Minibinder substitutions against S-adenosylmethionine decarboxylase proenzyme

The target is S-adenosylmethionine decarboxylase proenzyme from Boseongicola aestuarii.

Target sequence: MVDGYDADPARLADLGALEEMLHEIPAQLGMHAISEPLVVEVGPLNPRDPGGISGVVLIAESHIGFHTFPARGFVTIDVYTCQPDLDCDRVTALLKEKFLIGNMDVHLVKRGARYPSEDIYPHQREMSDVS

Starting binder: SNRMDPVRAERFEVDGRSYLFLMAEHGDNYAFFLWDLSRGIIEVFIPEPKSKYSKSPEEVADERFDYLYEEYVKNR

Folding the sequences together gives this model.
Amino acid sequence: MVDGYDADPARLADLGALEEMLHEIPAQLGMHAISEPLVVEVGPLNPRDPGGISGVVLIAESHIGFHTFPARGFVTIDVYTCQPDLDCDRVTALLKEKFLIGNMDVHLVKRGARYPSEDIYPHQREMSDVS
Amino acid sequence: SNRMDPVRAERFEVDGRSYLFLMAEHGDNYAFFLWDLSRGIIEVFIPEPKSKYSKSPEEVADERFDYLYEEYVKNR
Repeated sequence: MVDGYDADPARLADLGALEEMLHEIPAQLGMHAISEPLVVEVGPLNPRDPGGISGVVLIAESHIGFHTFPARGFVTIDVYTCQPDLDCDRVTALLKEKFLIGNMDVHLVKRGARYPSEDIYPHQREMSDVS
Repeated sequence: SNRMDPVRAERFEVDGRSYLFLMAEHGDNYAFFLWDLSRGIIEVFIPEPKSKYSKSPEEVADERFDYLYEEYVKNR
């Protein structure tokens, strides 16, 4: 996980540029993207959360995601991977360049499998499951 | 197709923690995400075949939102 401060507000508000960089980042990190990027504008929730842009690209059983706060020059980036040999210095250098980040905080977050292979809600077809 | 097409993007807040629920279509699958925007991480990503569901995308979104809220937001 990366928190980026003093990032360029124009870059953080540029939906097209952010989408293009999500196309580029997986290959530049030696990862295999299994989707095109999804980048959406996310509207304000309250005065302290004026909204921004959220993006995600899927990698086999992994992802790279971000959310920007252009008004604050702040971005938070989630690089989730099962690759044990990922070079953290290369990742942070690339993200700093792509998001035009001034200062970064890098956090290693230990996470279990957050991708359940089976849902706990069976789908319903026209019939009630009342016993 | 490799495109992910958004079906629903819903912002909400619980105890000062900001979240985004996102449902998208990706080929023959739905993709469900729960973002913890206060921590900057995707708490949950669930890909599922569309064929698993016989309901409208909106009804599927409502059911998955309720599930993710109960499992990952309420218990936090």

All structures here are computed models, and the binding outcomes are predicted from them rather than measured.

1. What do L20A and Y67F do to the starting binder? L20, on its second strand, grazes target V42 and S54, while helical Y67 rests against target Y121. Result: The variant scores level with the start, which remains the working design. The binder shifts, F67 meets target I120, and hydrogen bonds to target I34, N46 and D49 disappear. The contacts do not explain why this costs so little.

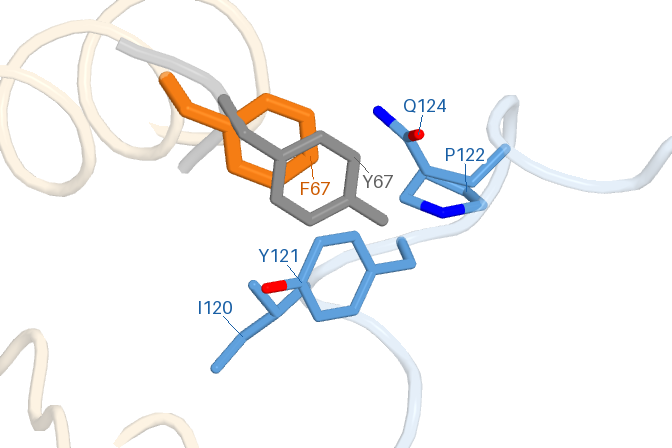
Y67F is shown with the old side chain gray, the new one orange, and target I120, Y121 and P122 blue. Dashes in these pictures mark polar contacts in a single prediction; the text counts only contacts that most of the models share.

2. How does the binder respond to F33S and R64A? Third-strand F33 covers target V56 and L58, and helical R64 brushes target D119 and Y121. Result: It scores below the working design and cannot be placed reliably. Serine probably leaves the hydrophobic patch uncovered, though R64A may contribute.

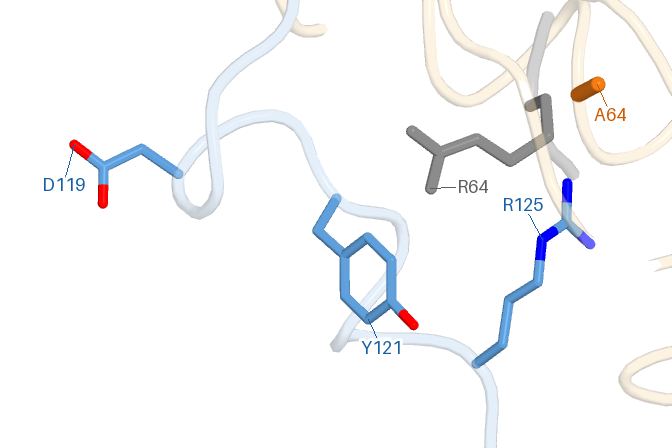
R64A appears beside target D119, Y121 and R125.

3. What about L20E, A24R, S54D and R64T? Binder L20 lightly touches target V42 and S54, second-strand A24 skims target L38, and R64 borders target D119 and Y121. The binder's own S54, in a loop, has no regular partner. Result: This set scores far below the working design, with no dependable binding mode. Charges facing nonpolar target side chains are a plausible cause.

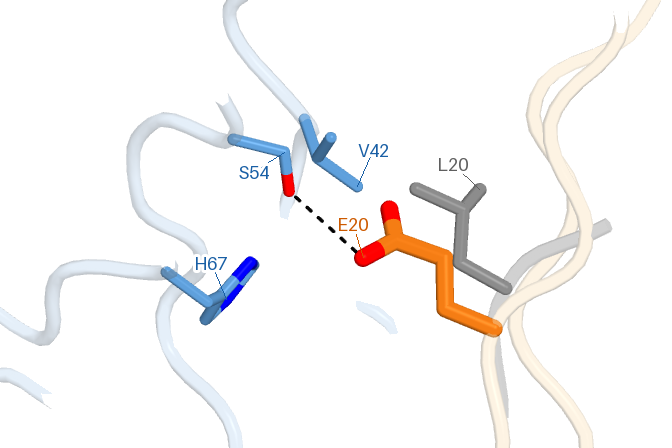
L20E is drawn with target V42, S54 and H67.

4. What happens with M4E and F12Y? Binder loop residue M4 nestles among target S35, L38, V56 and L58, while first-strand F12 just reaches target L45. Result: The pair scores below the working design, and its placement is uncertain. Burying glutamate in methionine's largely hydrophobic niche is likely costly.

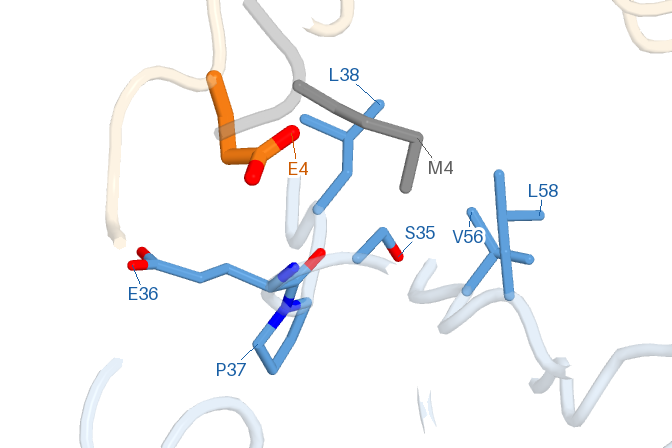
M4E is overlaid on the earlier pose, near target S35, L38, V56 and L58.

5. Do N2Q, E48P, Y53F and E63A matter? Binder loop residue N2 contacts target S35 and pairs backbones with target E36. Fourth-strand E48 lies near the like-charged target D119, while binder Y53 and E63 make no lasting contact. Result: The variant scores about the same and is set aside. In a shifted pose, Q2 retains the backbone hydrogen bond, which needs no particular side chain. Removing the charge near target D119 brings no evident net benefit.

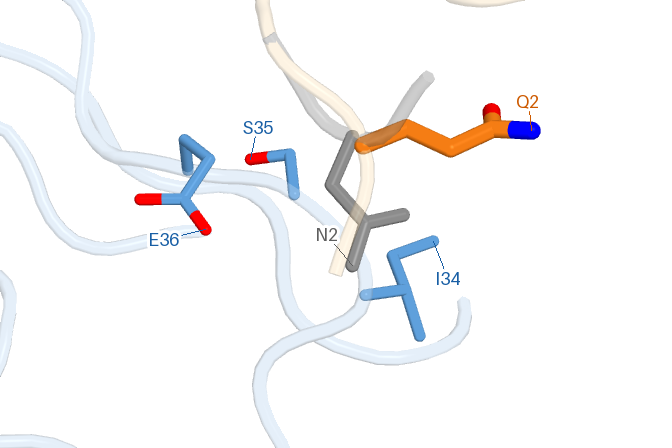
N2Q is shown beside target I34, S35 and E36.

6. How do L22Y, A24M, V44L and D66N fare? On the binder's second strand, L22 leans on target L38 and A24 grazes it. Fourth-strand V44 brushes target R114, and helical D66 has no steady partner. Result: They score far below the working design, without a convincing pose. Larger side chains may crowd target L38.

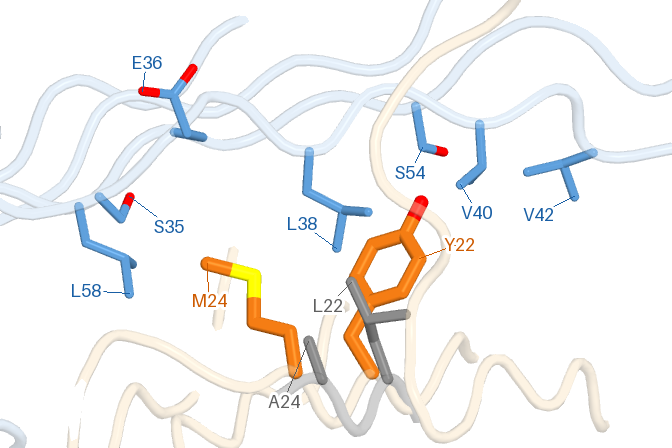
L22Y and A24M appear with target L38, V40, V42 and L58.

7. What follows from P6L, I41M, E43I and K52E? First-strand P6 sits against target L38 and V40. Fourth-strand I41 skims target D78 and R111, binder E43 skims target R114, and loop K52 forms a salt bridge with target D119. Result: The variant roughly ties with the working design and is not kept. The pose moves, L6 keeps proline's partners, and the salt bridge vanishes, suggesting it is dispensable.

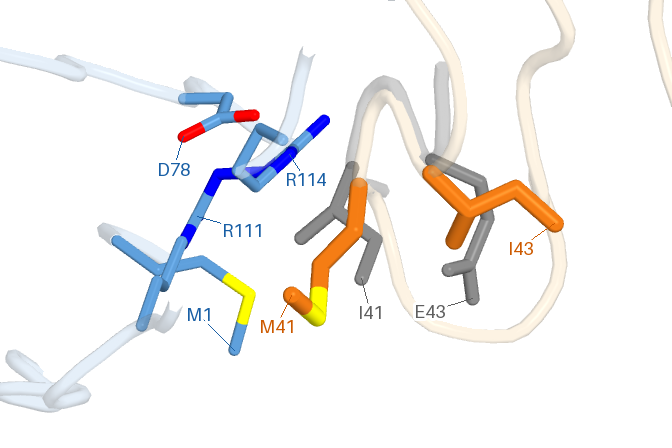
I41M and E43I are drawn near target M1, D78, R111 and R114.

8. What is the effect of L22E, L37R, E43M and F45V? Binder L22 contacts target L38, loop L37 contacts target H67, and E43 grazes target R114. Fourth-strand F45 lies against target L58 and Y115. Result: The combination scores below the working design and has no reliable pose. Glutamate beside hydrophobic target L38 is one suspect and the long, charged R37 another, but neither is tested alone.

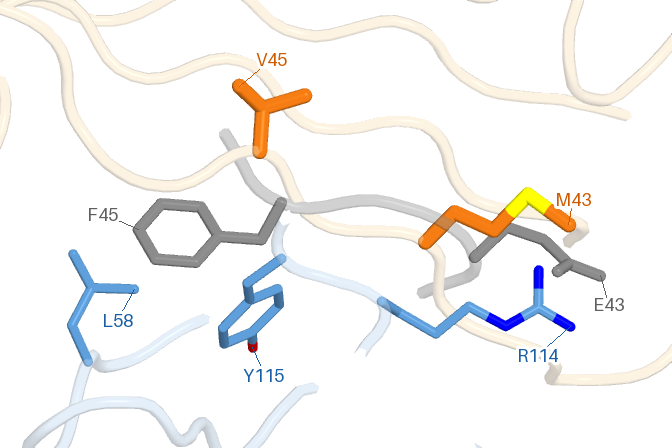
F45V and E43M are overlaid on the earlier pose, with target L58, R114 and Y115.

9. Where do E13I, F33K, G40A and D66E lead? First-strand E13 hydrogen-bonds to target N46, and F33 covers target V56 and L58. Binder G40 borders target M1 and T76, while D66 is unengaged. Result: This variant scores below the working design, its placement unresolved. Isoleucine cannot make the side-chain hydrogen bond, and lysine probably suits the nonpolar patch poorly.

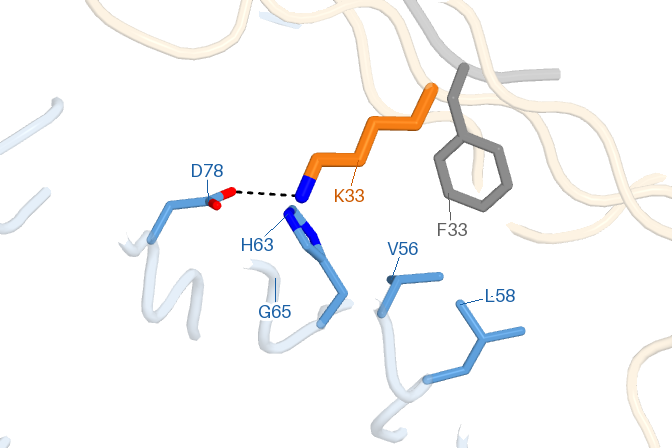
F33K is shown with target V56, L58 and H63.

10. What changes with L20F, K52D, Y53V and E63D? Binder L20 grazes target V42 and S54, K52 pairs with target D119, and Y53 and E63 lack stable contacts. Result: It scores on a par with the working design, which stays. F20 settles against target V42, S54 and H67, and the salt bridge goes. Either both changes matter little or they offset each other.

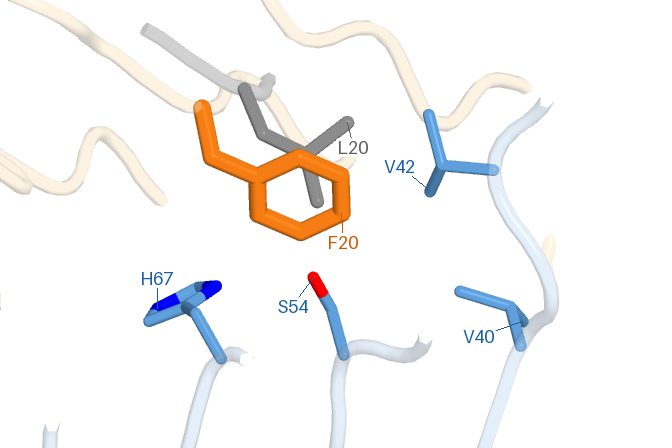
L20F appears among target V40, V42, S54 and H67.

11. What about L37Q with K52E? In the binder's loops, L37 rests on target H67 and K52 bridges to target D119. Result: The pair scores above the working design and replaces it. Q37 stays against target H67 while hydrogen-bonding to it and to target S54. Binder W35 gains contact with target G55 and a hydrogen bond to the backbone of target F66. Glutamine's amide, suited to these polar neighbors, is the likelier contributor, since E52 has no steady partner and was also present in an earlier tie.

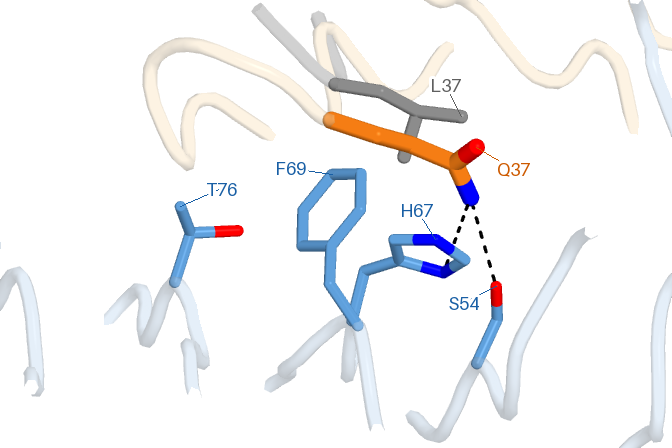
L37Q is drawn with target S54, H67, F69 and T76.

12. How do A24I and I46V compare? Binder A24 only skims target L38, as fourth-strand I46 does target L58. Result: The variant scores far below the working design, and no trustworthy pose emerges. Isoleucine joins arginine and methionine as bulky replacements for A24 that accompany large drops, suggesting little room there.

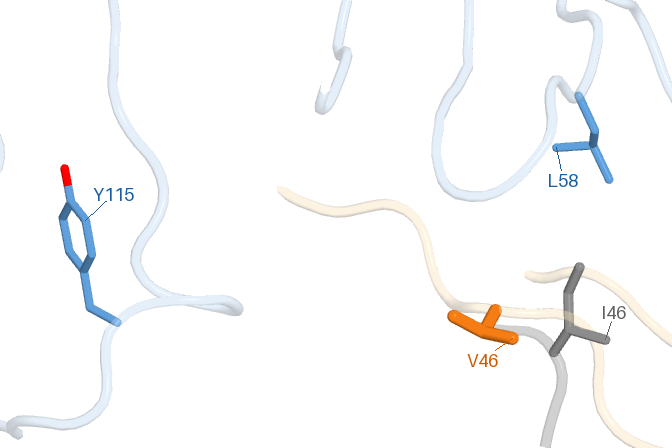
I46V is shown near target L58 and Y115.

13. What do N2Q, P6S, R11S and V44H do together? Binder N2 contacts target S35 and E36, P6 meets target L38, and V44 now meets target H63. First-strand R11 lies along target V42 and L45, hydrogen-bonds to the target's G43 backbone and forms a salt bridge with its D49. Result: They score below the working design. Of arginine's partners, S11 keeps only L45, and the binder shifts, drawing W35 off target S54, G55 and F66. Losing the arginine network is the likely cost.

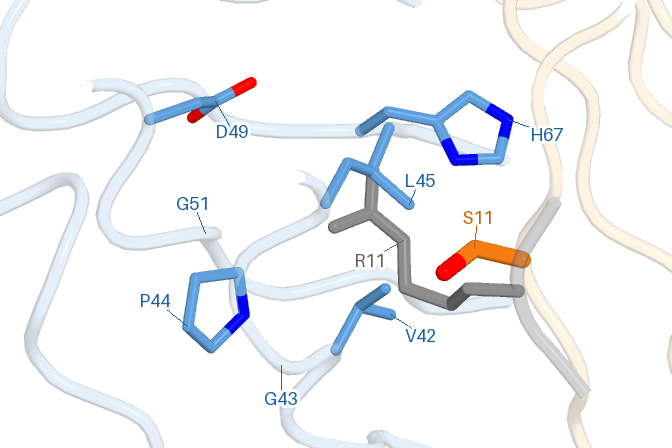
R11S appears with target V42, G43, L45 and D49.

14. What comes of A31V, R39K, F45V and R64K? Third-strand A31 and helical R64 currently lack steady contacts, loop R39 brushes target M1 and T76, and F45 now rests on target P122. Result: Scoring above the working design, this variant takes its place. In an adjusted pose, V31 reaches target L58 and V45 meets target H63. Binder W35 trades its hydrogen bond for packing against target G65 and F66, and I42 gains target V56. Fuller hydrophobic coverage of the target's strands may explain the gain, though no substitution is isolated.

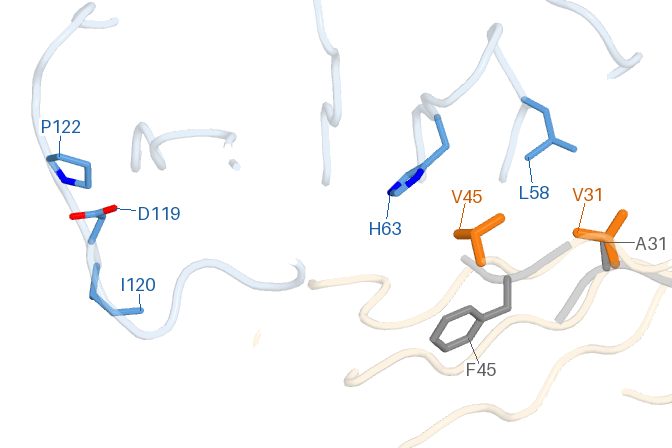
F45V and A31V are drawn with target L58, H63 and P122.

15. Do V31T and I42L make a difference? Binder V31 touches target L58, while fourth-strand I42 contacts target V56 and H63 and hydrogen-bonds through its backbone to target D78. Result: The pair scores below the working design. L42 preserves those interactions, but T31 disengages, and binder M4 and H26 lose their respective links to target V56 and I34. Threonine's hydroxyl may be unwelcome beside target L58, although leucine's different shape could also matter.

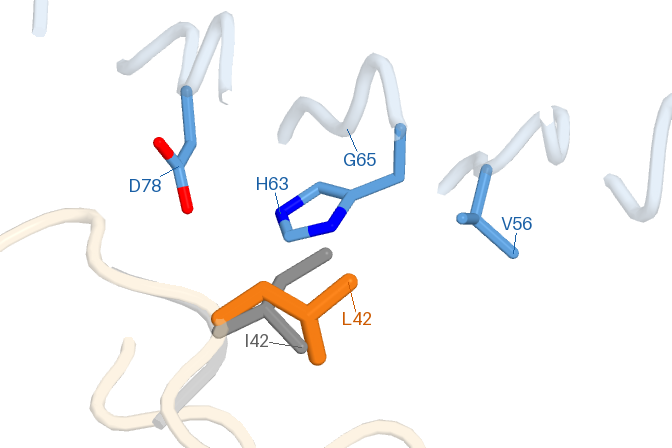
I42L is shown among target V56, H63, G65 and D78.

16. And E13L with I42K? Binder E13 hydrogen-bonds to target N46, and I42 engages target V56, H63 and D78. Result: This variant scores far below the working design. L13 finds target L45, but K42 holds no stable contact, and the displaced binder loses the hydrogen bond from S18 to target D49. A charge probably cannot occupy isoleucine's site, and losing the bond to target N46 may add to the cost.

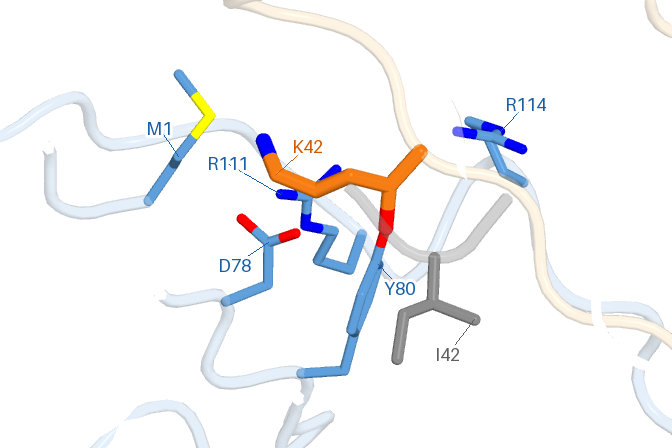
I42K appears near target D78, Y80, R111 and R114, with the old binder overlaid on the new pose.

17. What happens with S18N, H26R, D36N and V44Q? On the binder's second strand, S18 hydrogen-bonds to target D49, while H26 bonds to the backbone of target I34 and touches target S35. Binder D36 and V44 have no regular partners here. Result: The variant scores above the working design and is carried forward. As the pose shifts, N18 keeps target D49, adds a hydrogen bond to target N46 and, along with E13, meets target L45. R26 keeps the backbone bond and now lies against target I34. The richer network along the target's loop plausibly helps, though the substitutions cannot be separated.

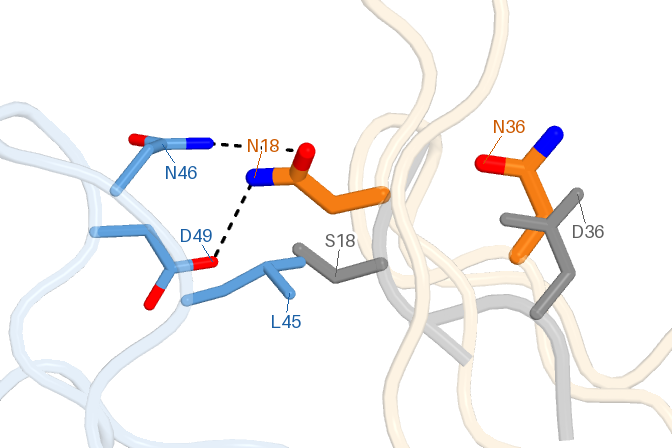
S18N and D36N are shown with target L45, N46 and D49.

18. How do L20Q, A24Q, F33N and K55E fare? Binder L20 contacts target V42, A24 skims target L38, F33 covers target V56 and L58, and loop K55 is unengaged. Result: They score far below the working design, leaving the binding mode uncertain. Polar amides probably match this hydrophobic surface poorly, and A24 is again enlarged.

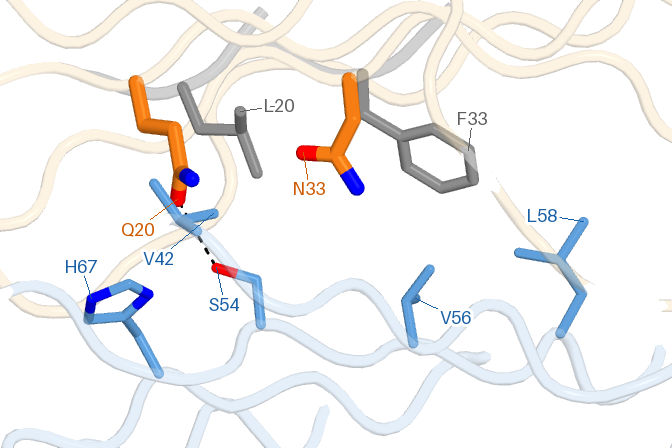
L20Q and F33N appear with target V42, S54, V56 and L58.

The best design overall is variant 17, which scores far above the start in predicted binding and has a confidently modeled interface. It carries S18N, H26R, A31V, D36N, L37Q, R39K, V44Q, F45V, K52E and R64K.

Final binder: SNRMDPVRAERFEVDGRNYLFLMAERGDNYVFFLWNQSKGIIEQVIPEPKSEYSKSPEEVADEKFDYLYEEYVKNR

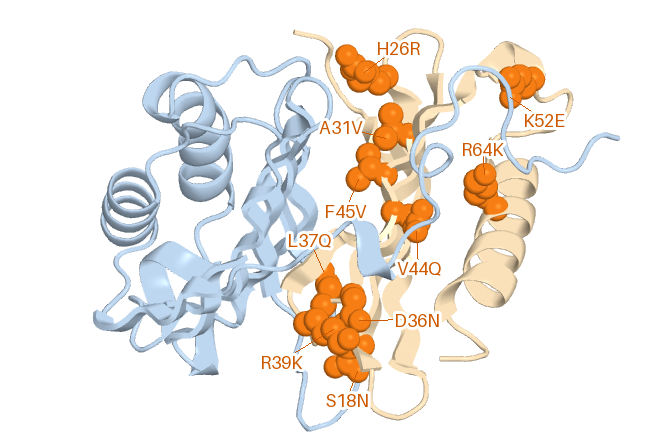
The whole final complex has the target pale blue, the binder pale orange, and side chains that differ from the start as orange spheres.

What does this target want from a binder? The predictions favor a hydrophobic center, with binder M4, P6, L20, L22, F33, W35 and I42 covering the target strands around L38, V40, V42, V56 and L58. Binder position 24 appears best kept small, and position 31 nonpolar.

Around that center they favor polar side chains with specific partners: R11, E13 and N18 for the target loop bearing N46 and D49, R26 for the backbone of target I34, and Q37 for target S54 and H67. The binder's backbone adds hydrogen bonds at N2 and I42, whereas the salt bridge from K52 seems optional.

The predictions disfavor enlarging A24, shortening R11, replacing F33 with a polar residue, and placing charges at binder positions 4, 20, 22 or 42. Each of these lessons is inferred from substitutions made in combination.